# Substitutions in a minibinder against a TIGR01244 family phosphatase

The target is a TIGR01244 family phosphatase from Gammaproteobacteria.

Target sequence: MSNKINIFKISNDYSVAEQIFPEDLTEIKAAGFLAVICNRPDHEEFSQPTADAIADKCKKLGILFYHIPVLNMPIEDESIIKQHLIVKKSDGPVLAYCRSGQRSTVIWHAGLGNKLQIFDK

Starting binder sequence: SFIKELKEAYKSPEGFKKYVAQLVEDIRKFGIKSKKNIKSIEEYLLEKAKGNEEAQEFVKEQFAELLSQ

Here is the predicted structure of the unmutated complex.
């Protein structure tokens, strides 16, 4: 039973994790997460589950799922806004993941100054 | 692991400084250029370091170059 995922709670509304697997979603649901964001592009590693495989399990469990892939450079402003808005509008905690949690952490920080004007153009 | 380092960032001044340095590297790596966003990140970190002048000075040092361009 080594199904415990390594999660860090950054704020009341936002937690980050390493790569998760479909079998982890039952525990994620039980922990109270309402939404999951995948910040990892598909096919970075051979053994990596696809975002769709995670999305299918989320759907069965009533967890909202979003795929906002973050490449190494540069993070698009549109992605920062979308990530921020998902967290802001969620009625409960959101879990974001990538390979190590690094990209999910960075994109959240990038959105801390998010006001309408950073995306007026 | 990166998650382990995050957990340490909130437990000790040494872990916090390591996390701050890593975040500055990540701001560059992921091409975050908005001065408003960078300032907001710095201010968030300064608030996390409230009551620790050495940690706050470290944050200011780490962000100085990002904000001067």
């Amino acid at each position: 039973m080594s199904n415990k995922i390594n999660i860090f709670k950054i704020s009341n509304d936002y937690s980050v994790a390493e790569q998760i697997f479909p079998e982890d979603l039952t525990e994620i649901k039980a922990a109270g997460f309402l939404a999951v964001i995948c910040n990892r592009p598909d096919h970075e590693e051979f053994s990596q589950p696809t975002a769709d495989a995670i999305a299918d399990k989320c759907k069965k469990l009533g967890i909202l799922f979003y795929h906002i892939p973050v490449l190494n450079m540069p993070i698009e402003d549109e992605s920062i806004i979308k990530q921020h808005l998902i967290v802001k509008k969620s009625d409960g905690p959101v879990l974001a993941y990538c390979r190590s949690g690094q990209r999910s952490t960075v994109i959240w920080h990038a959105g801390l100054g998010n006001k309408l004007q950073i995306f007026d153009k | 692991s990166f998650i382990k380092e995050l957990k340490e960032a909130y437990k000790s001044p040494e872990g916090f400084k390591k996390y701050v340095a890593q975040l500055v590297e990540d701001i560059r790596k992921f091409g975050i250029k908005s001065k408003k966003n960078i300032k907001s990140i710095e201010e968030y970190l300064l608030e996390k370091a409230k009551g620790n002048e050495e940690a706050q000075e470290f944050v200011k040092e780490q962000f100085a170059e990002l904000l001067s361009q």

All structures and outcomes described here are computed predictions, not experimental measurements.

## 1. Leu6Arg/Gly31Val/Asn37Thr

The Leu6Arg/Gly31Val/Asn37Thr variant scores far below the starting binder, which remains the working design. In helix 1, Arg6 keeps the leucine's contact with target Phe8 but brings a charge to a nonpolar site, a plausible cost. Loop residue Val31 packs against target Pro74, which glycine only grazes. In helix 3, Thr37 touches target Ala110 without the asparagine's hydrogen bond to its backbone, and binder Ile32 loses contact with that alanine.

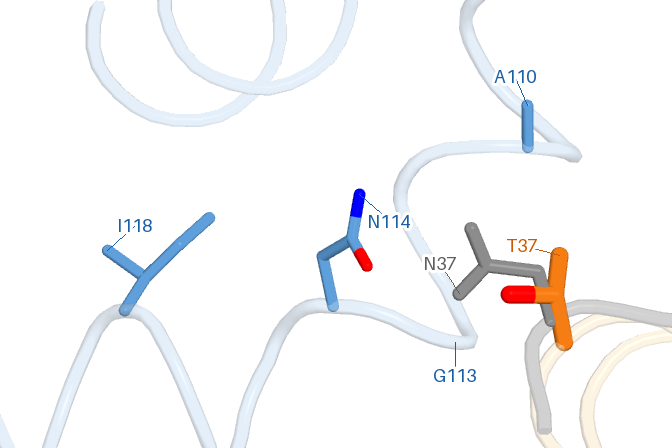
Asn37Thr, with the old side chain in gray, the new one in orange, and target Ala110, Gly113, Asn114 and Ile118 in blue. Here and below, any dashes link polar atoms that lie close in one sampled model; the text goes by what most predictions agree on, which may be fewer bonds.

## 2. Phe2Tyr/Gln62His

Phe2Tyr/Gln62His is predicted to be beneficial and becomes the working design. In helix 1, Tyr2 covers the same target residues as phenylalanine (Ser100, Gly101, Gln102 and Thr105), and its hydroxyl may suit this fairly polar patch. Binder Phe30 also gains contact with target Gln102. Position 62, in helix 4, has no consistent target contact before or after, although an indirect contribution cannot be excluded.

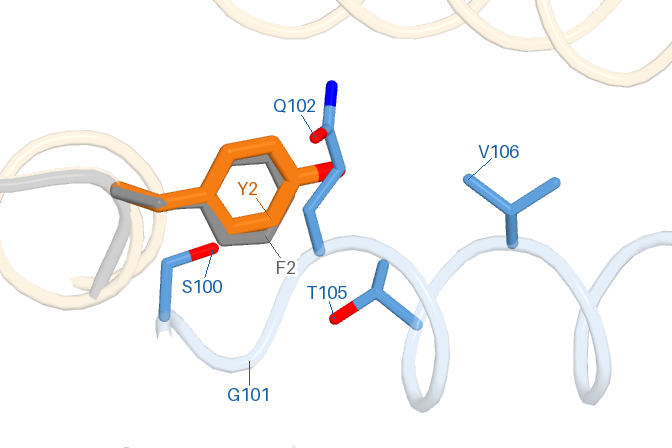
Phe2Tyr beside target Ser100, Gly101, Gln102 and Thr105.

## 3. Phe30Ala/Lys36Gln

Phe30Ala/Lys36Gln is expected to be a weaker binder than the working design and is dropped. In helix 2, Ala30 keeps the backbone hydrogen bond and packing with target Ile75 but cannot reach target Gln102, Arg103 or Val106. Losing the ring's broad coverage is the likely cost. In helix 3, Gln36 replaces a lysine with no lasting contact and only brushes target Gly113 and Leu116.

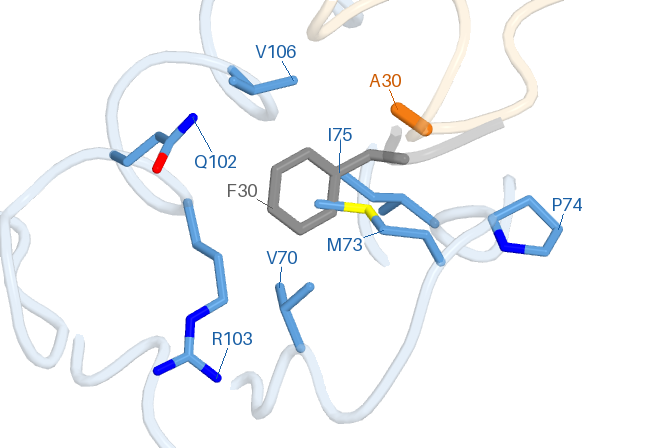
Phe30Ala with target Ile75, Gln102, Arg103 and Val106.

## 4. Ser1Ala/Ile3Asp/Phe30Thr

Together, Ser1Ala/Ile3Asp/Phe30Thr are predicted to be strongly deleterious, and none is kept. The variant cannot be placed reliably on the target, so only the old contacts offer clues. Binder Ser1 hydrogen-bonds to target Glu18, and binder Ile3 packs against target Asn6, Val16, Ala17 and Glu18. Alanine lacks the serine's hydroxyl, aspartate would put a negative charge near nonpolar groups and a glutamate, and threonine removes the ring at position 30. Any of these could contribute.

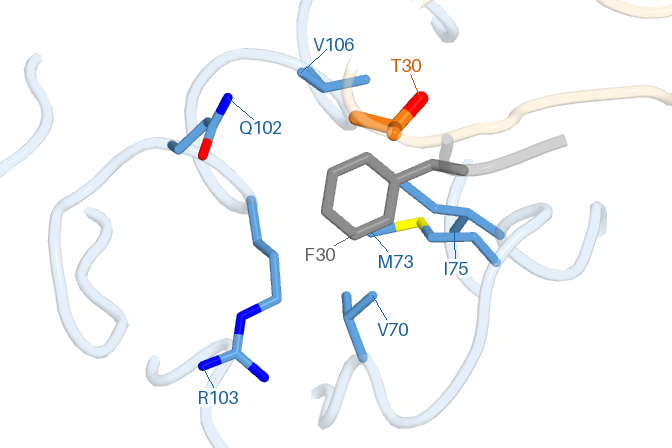
Phe30Thr and target Met73, Ile75, Gln102, Arg103 and Val106.

## 5. Leu6Phe/Asn37Ile

Leu6Phe/Asn37Ile scores above the working design, and both substitutions are carried forward. Binder Phe6 gives up the leucine's contact with target Thr105 but offers target Phe8 an aromatic partner. Binder Ile37 exchanges the hydrogen bond to target Ala110 for nonpolar packing. Elsewhere, binder Ile3 gains target Ile7, Phe8 and Gly101, while binder Ser1 loses its bond to target Glu18 and binder Tyr44 leaves target His109. The added packing may outweigh these losses.

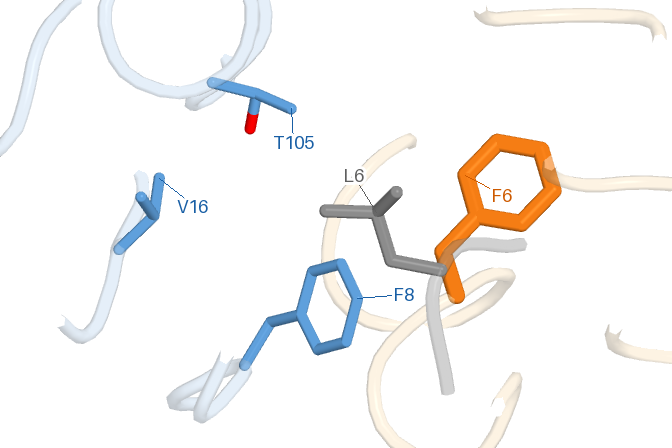
Leu6Phe near target Phe8, Val16 and Thr105.

## 6. Tyr10Ile/Ile41Asn

With Tyr10Ile/Ile41Asn, the variant is expected to be a weaker binder and is set aside. In helix 1, Tyr10 spans target Phe8 and Ile10, whereas its smaller replacement reaches only the former. In helix 3, Asn41 keeps the isoleucine's contact with target His109 and adds hydrogen bonds to its side chain and backbone. These may not repay the cost of taking an amide out of water. Binder Tyr44 also loses its hydrogen bond to the backbone of target Ile10.

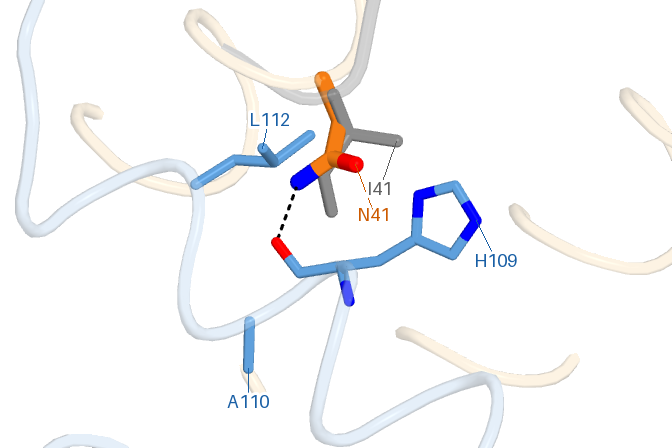
Ile41Asn beside target His109, Ala110 and Leu112.

## 7. Lys7Arg/Gln22Arg

Lys7Arg/Gln22Arg scores far below the working design and is discarded. In helix 1, Arg7 hydrogen-bonds to target Asn6 and lies against target Phe8, just as lysine does. Position 22, in helix 2, makes only glancing contact with target Gln102 in either form. Binder Tyr19 loses contact with target Thr105, but the contacts do not explain so large a drop.

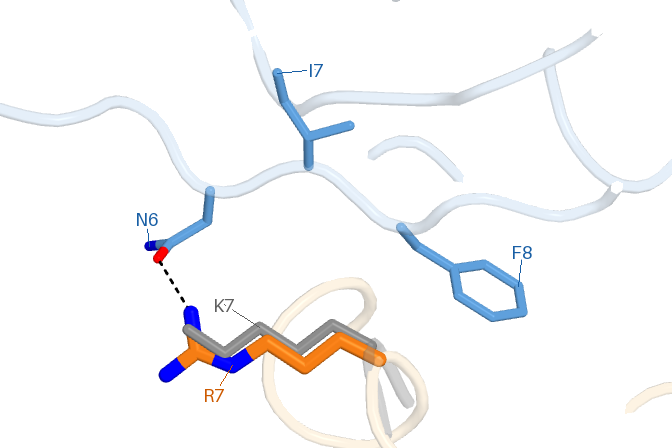
Lys7Arg with target Asn6, Ile7 and Phe8.

## 8. Lys29Arg/Tyr44Leu

The Lys29Arg/Tyr44Leu pair is predicted to be highly deleterious and is not retained. In helix 2, Arg29 loses the lysine's contact with target Met73, and neighboring binder Phe30 loses its backbone hydrogen bond with target Ile75, suggesting a looser hold on this target loop. In helix 3, Leu44 still meets target Trp108 and Leu112 but cannot make the tyrosine's bond to the backbone of target Ile10. Binder Lys48 bonds there instead.

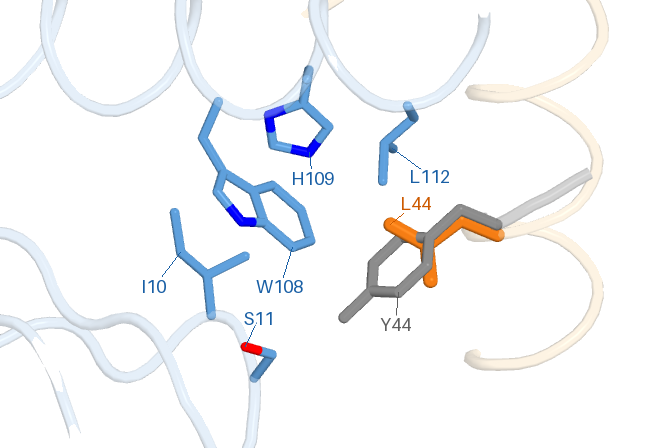
Tyr44Leu among target Ile10, Trp108, His109 and Leu112.

## 9. Phe6Leu/Ser40Ala

Phe6Leu/Ser40Ala is predicted to be neutral, so the working design stands. Binder Leu6 regains target Thr105, while binder Ile3 loses the extra contacts acquired in variant 5. In helix 3, Ala40 rests against target Leu112 as serine does, so the hydroxyl may be dispensable. The result hints that Ile37 matters more than Phe6 in variant 5, although Ala40 could be masking a loss.

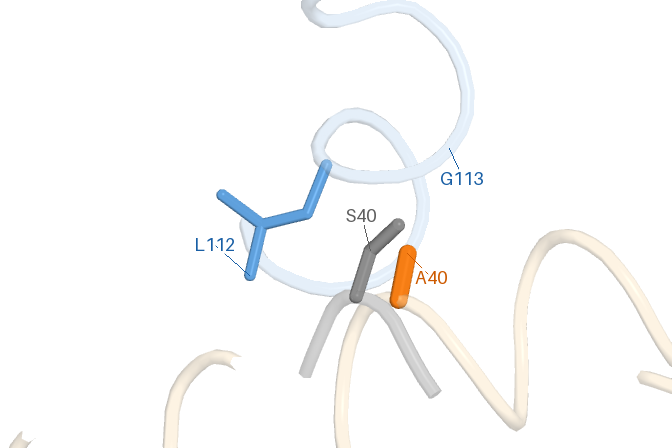
Ser40Ala next to target Leu112 and Gly113.

## 10. Phe6Leu/Lys7Arg/Gln22Arg

Phe6Leu/Lys7Arg/Gln22Arg scores below the working design and is dropped. Binder Leu6 again reaches target Thr105 while binder Ile3 loses packing. Binder Arg7 keeps the lysine's contacts and adds a hydrogen bond to the backbone of target Ile7, and Arg22 remains peripheral. The arginine pair thus fares poorly with either residue at position 6, for reasons the contacts leave unclear.

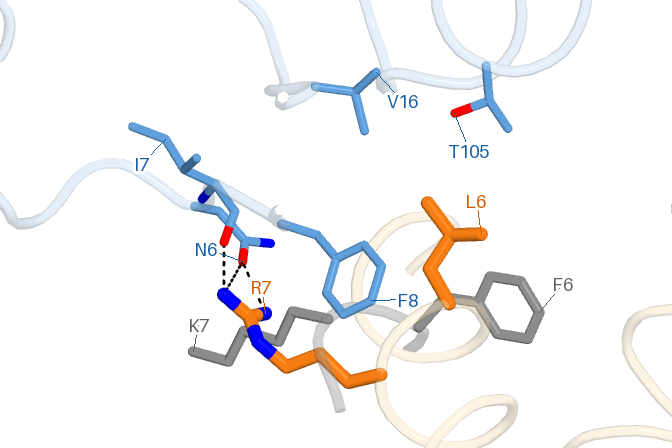
Lys7Arg and Phe6Leu with target Asn6, Ile7, Phe8, Val16 and Thr105.

## 11. Tyr19Phe/Gln22Arg

Tyr19Phe/Gln22Arg scores about level with the working design and is not adopted. In helix 2, Phe19 stays against target Phe8 and Thr105 and replaces the tyrosine's hydrogen bond to target His109 with packing, so the ring may matter more than the hydroxyl. Binder Arg22 again just skims target Gln102. Its tolerance here points to Arg7 as the likelier liability in variants 7 and 10, unless Phe19 offsets a cost.

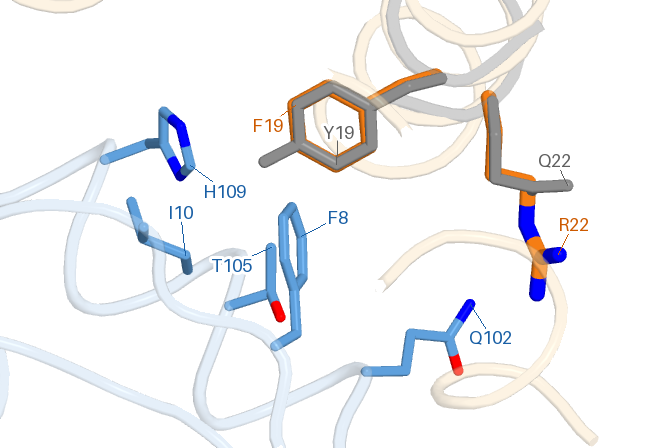
Tyr19Phe and Gln22Arg near target Phe8, Gln102, Thr105 and His109.

## 12. Ser1His/Lys4Gln/Ser40Glu

Ser1His/Lys4Gln/Ser40Glu is expected to be a much weaker binder and is rejected. At the binder's N-terminus, His1 loses the serine's marginal contact with target Glu18. In helix 1, Gln4 hydrogen-bonds to target Asn6 where lysine packs against it. Binder Glu40 retains target Leu112 and adds target Gly113. A carboxylate against this nonpolar surface could be costly, which fits the apparent tolerance of alanine, but the substitutions cannot be separated.

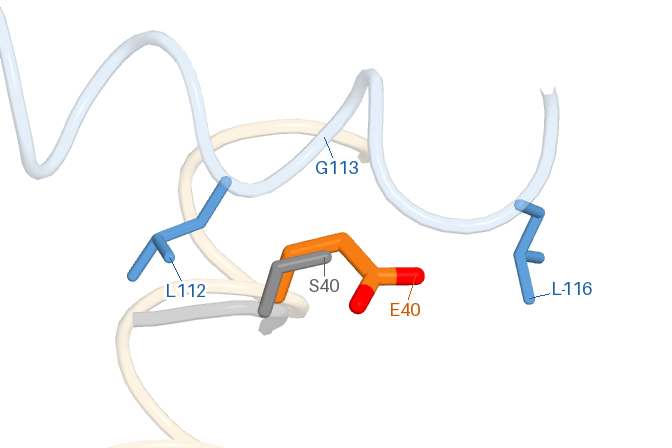
Ser40Glu beside target Leu112, Gly113 and Leu116.

## 13. Ile3Val/Lys7Glu

For Ile3Val/Lys7Glu, the predicted effect is strongly deleterious, leaving the working design unchanged. The shorter Val3 keeps most of the isoleucine's partners but no longer reaches target Glu18 or Gly101. Binder Glu7 reverses the charge, loses the hydrogen bond to target Asn6 and scarcely contacts target Phe8. The backbone bond between binder Phe30 and target Ile75 also disappears, so poorer seating of helix 1 may affect the wider interface.

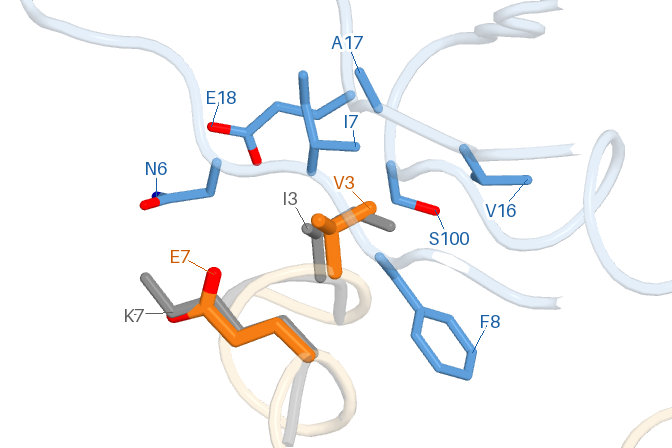
Ile3Val and Lys7Glu with target Asn6, Phe8, Val16, Ala17 and Glu18.

## 14. Gln22Glu/Leu23Met

The helix 2 variant Gln22Glu/Leu23Met scores far below the working design and is not kept. Binder Glu22 loses the faint contact with target Gln102, while Met23 lies against target His109 as leucine does. Binder Tyr10 and Tyr19 lose target Ile10 and Thr105, respectively, although other contacts form. The new charge or the more flexible methionine may disturb nearby packing, but the contacts give no clear cause.

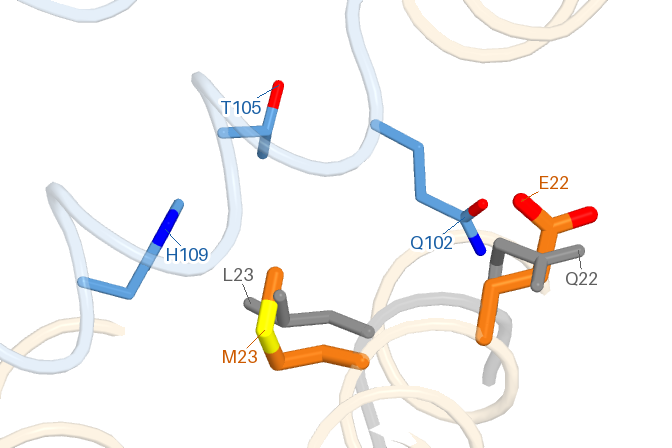
Leu23Met and Gln22Glu near target Gln102, Thr105 and His109.

## 15. Tyr10Trp/Lys29His

Tyr10Trp/Lys29His is expected to be a far weaker binder, and the working design again stands. Binder Trp10 retains target Phe8 and hydrogen-bonds to the backbone of target Lys9, but loses target Ile10. Binder His29 preserves the contact with target Met73. As in variant 6, binder Tyr19 loses target Thr105. Tyrosine may fit position 10 better than a smaller or larger residue, though neither replacement is tested alone.

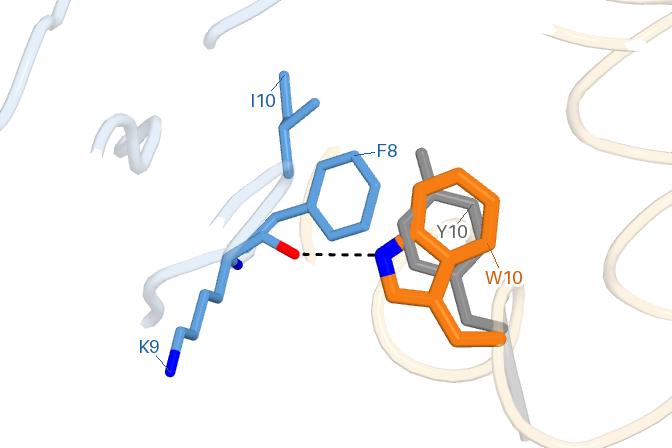
Tyr10Trp beside target Phe8, Lys9 and Ile10.

## 16. Tyr19Phe/Phe30Tyr/Tyr44His

Tyr19Phe/Phe30Tyr/Tyr44His is predicted to be beneficial, and all three substitutions are adopted. Binder Tyr30 keeps the phenylalanine's contacts and adds a hydrogen bond to target Gln102. Binder Phe19 again trades a hydrogen bond for packing against target His109. Binder His44 maintains a ring against target Trp108 and Leu112 but gives up the bond to target Ile10. The new bond from Tyr30 is a plausible source of the gain, although no variant isolates it.

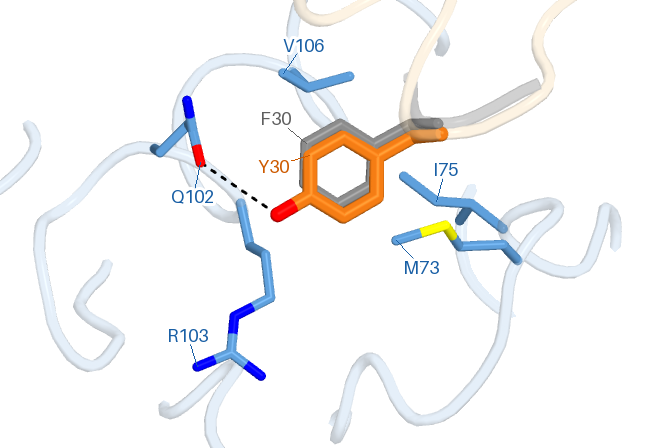
Phe30Tyr with target Met73, Ile75, Gln102, Arg103 and Val106.

## Final design

Variant 16 is the best design overall and scores far above the starting binder, with a confidently predicted interface. It carries Phe2Tyr/Leu6Phe/Tyr19Phe/Phe30Tyr/Asn37Ile/Tyr44His/Gln62His.

Final binder sequence: SYIKEFKEAYKSPEGFKKFVAQLVEDIRKYGIKSKKIIKSIEEHLLEKAKGNEEAQEFVKEHFAELLSQ

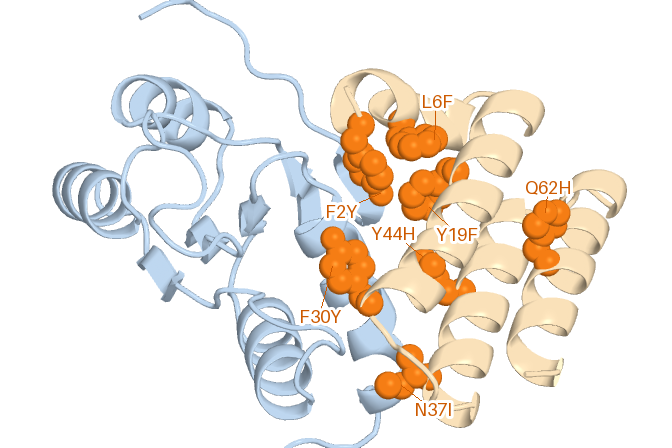
The final complex, with the target in pale blue, the binder in pale orange, and side chains that differ from the start as orange spheres.

## What the predictions favor

Because substitutions arrive in groups, preferences at single positions are inferred. In helix 1, the predictions favor Tyr2 against target Ser100 to Gln102 and Thr105, and Ile3 reaching from target Asn6 to Gly101. Target Phe8 is well served by leucine or phenylalanine at binder position 6, Lys7, Tyr10 and an aromatic ring at position 19.

In helix 2, they favor an aromatic residue at position 30, pairing its backbone with target Ile75 and covering target Arg103 and Val106. Binder Asp26, Lys29 and Tyr30 all hydrogen-bond to target Gln102 in the final model. Along the target helix from Trp108 to Leu112, the preferred partners are nonpolar Leu23, Ile37 and Ile41, a small residue at position 40 and a ring at position 44.

The predictions disfavor variants that put charge at position 3, 6 or 40, shrink position 3 or 30, or replace Lys7 or Tyr10. Extra hydrogen bonds alone do not ensure a predicted gain, and appear most useful when the existing packing is preserved.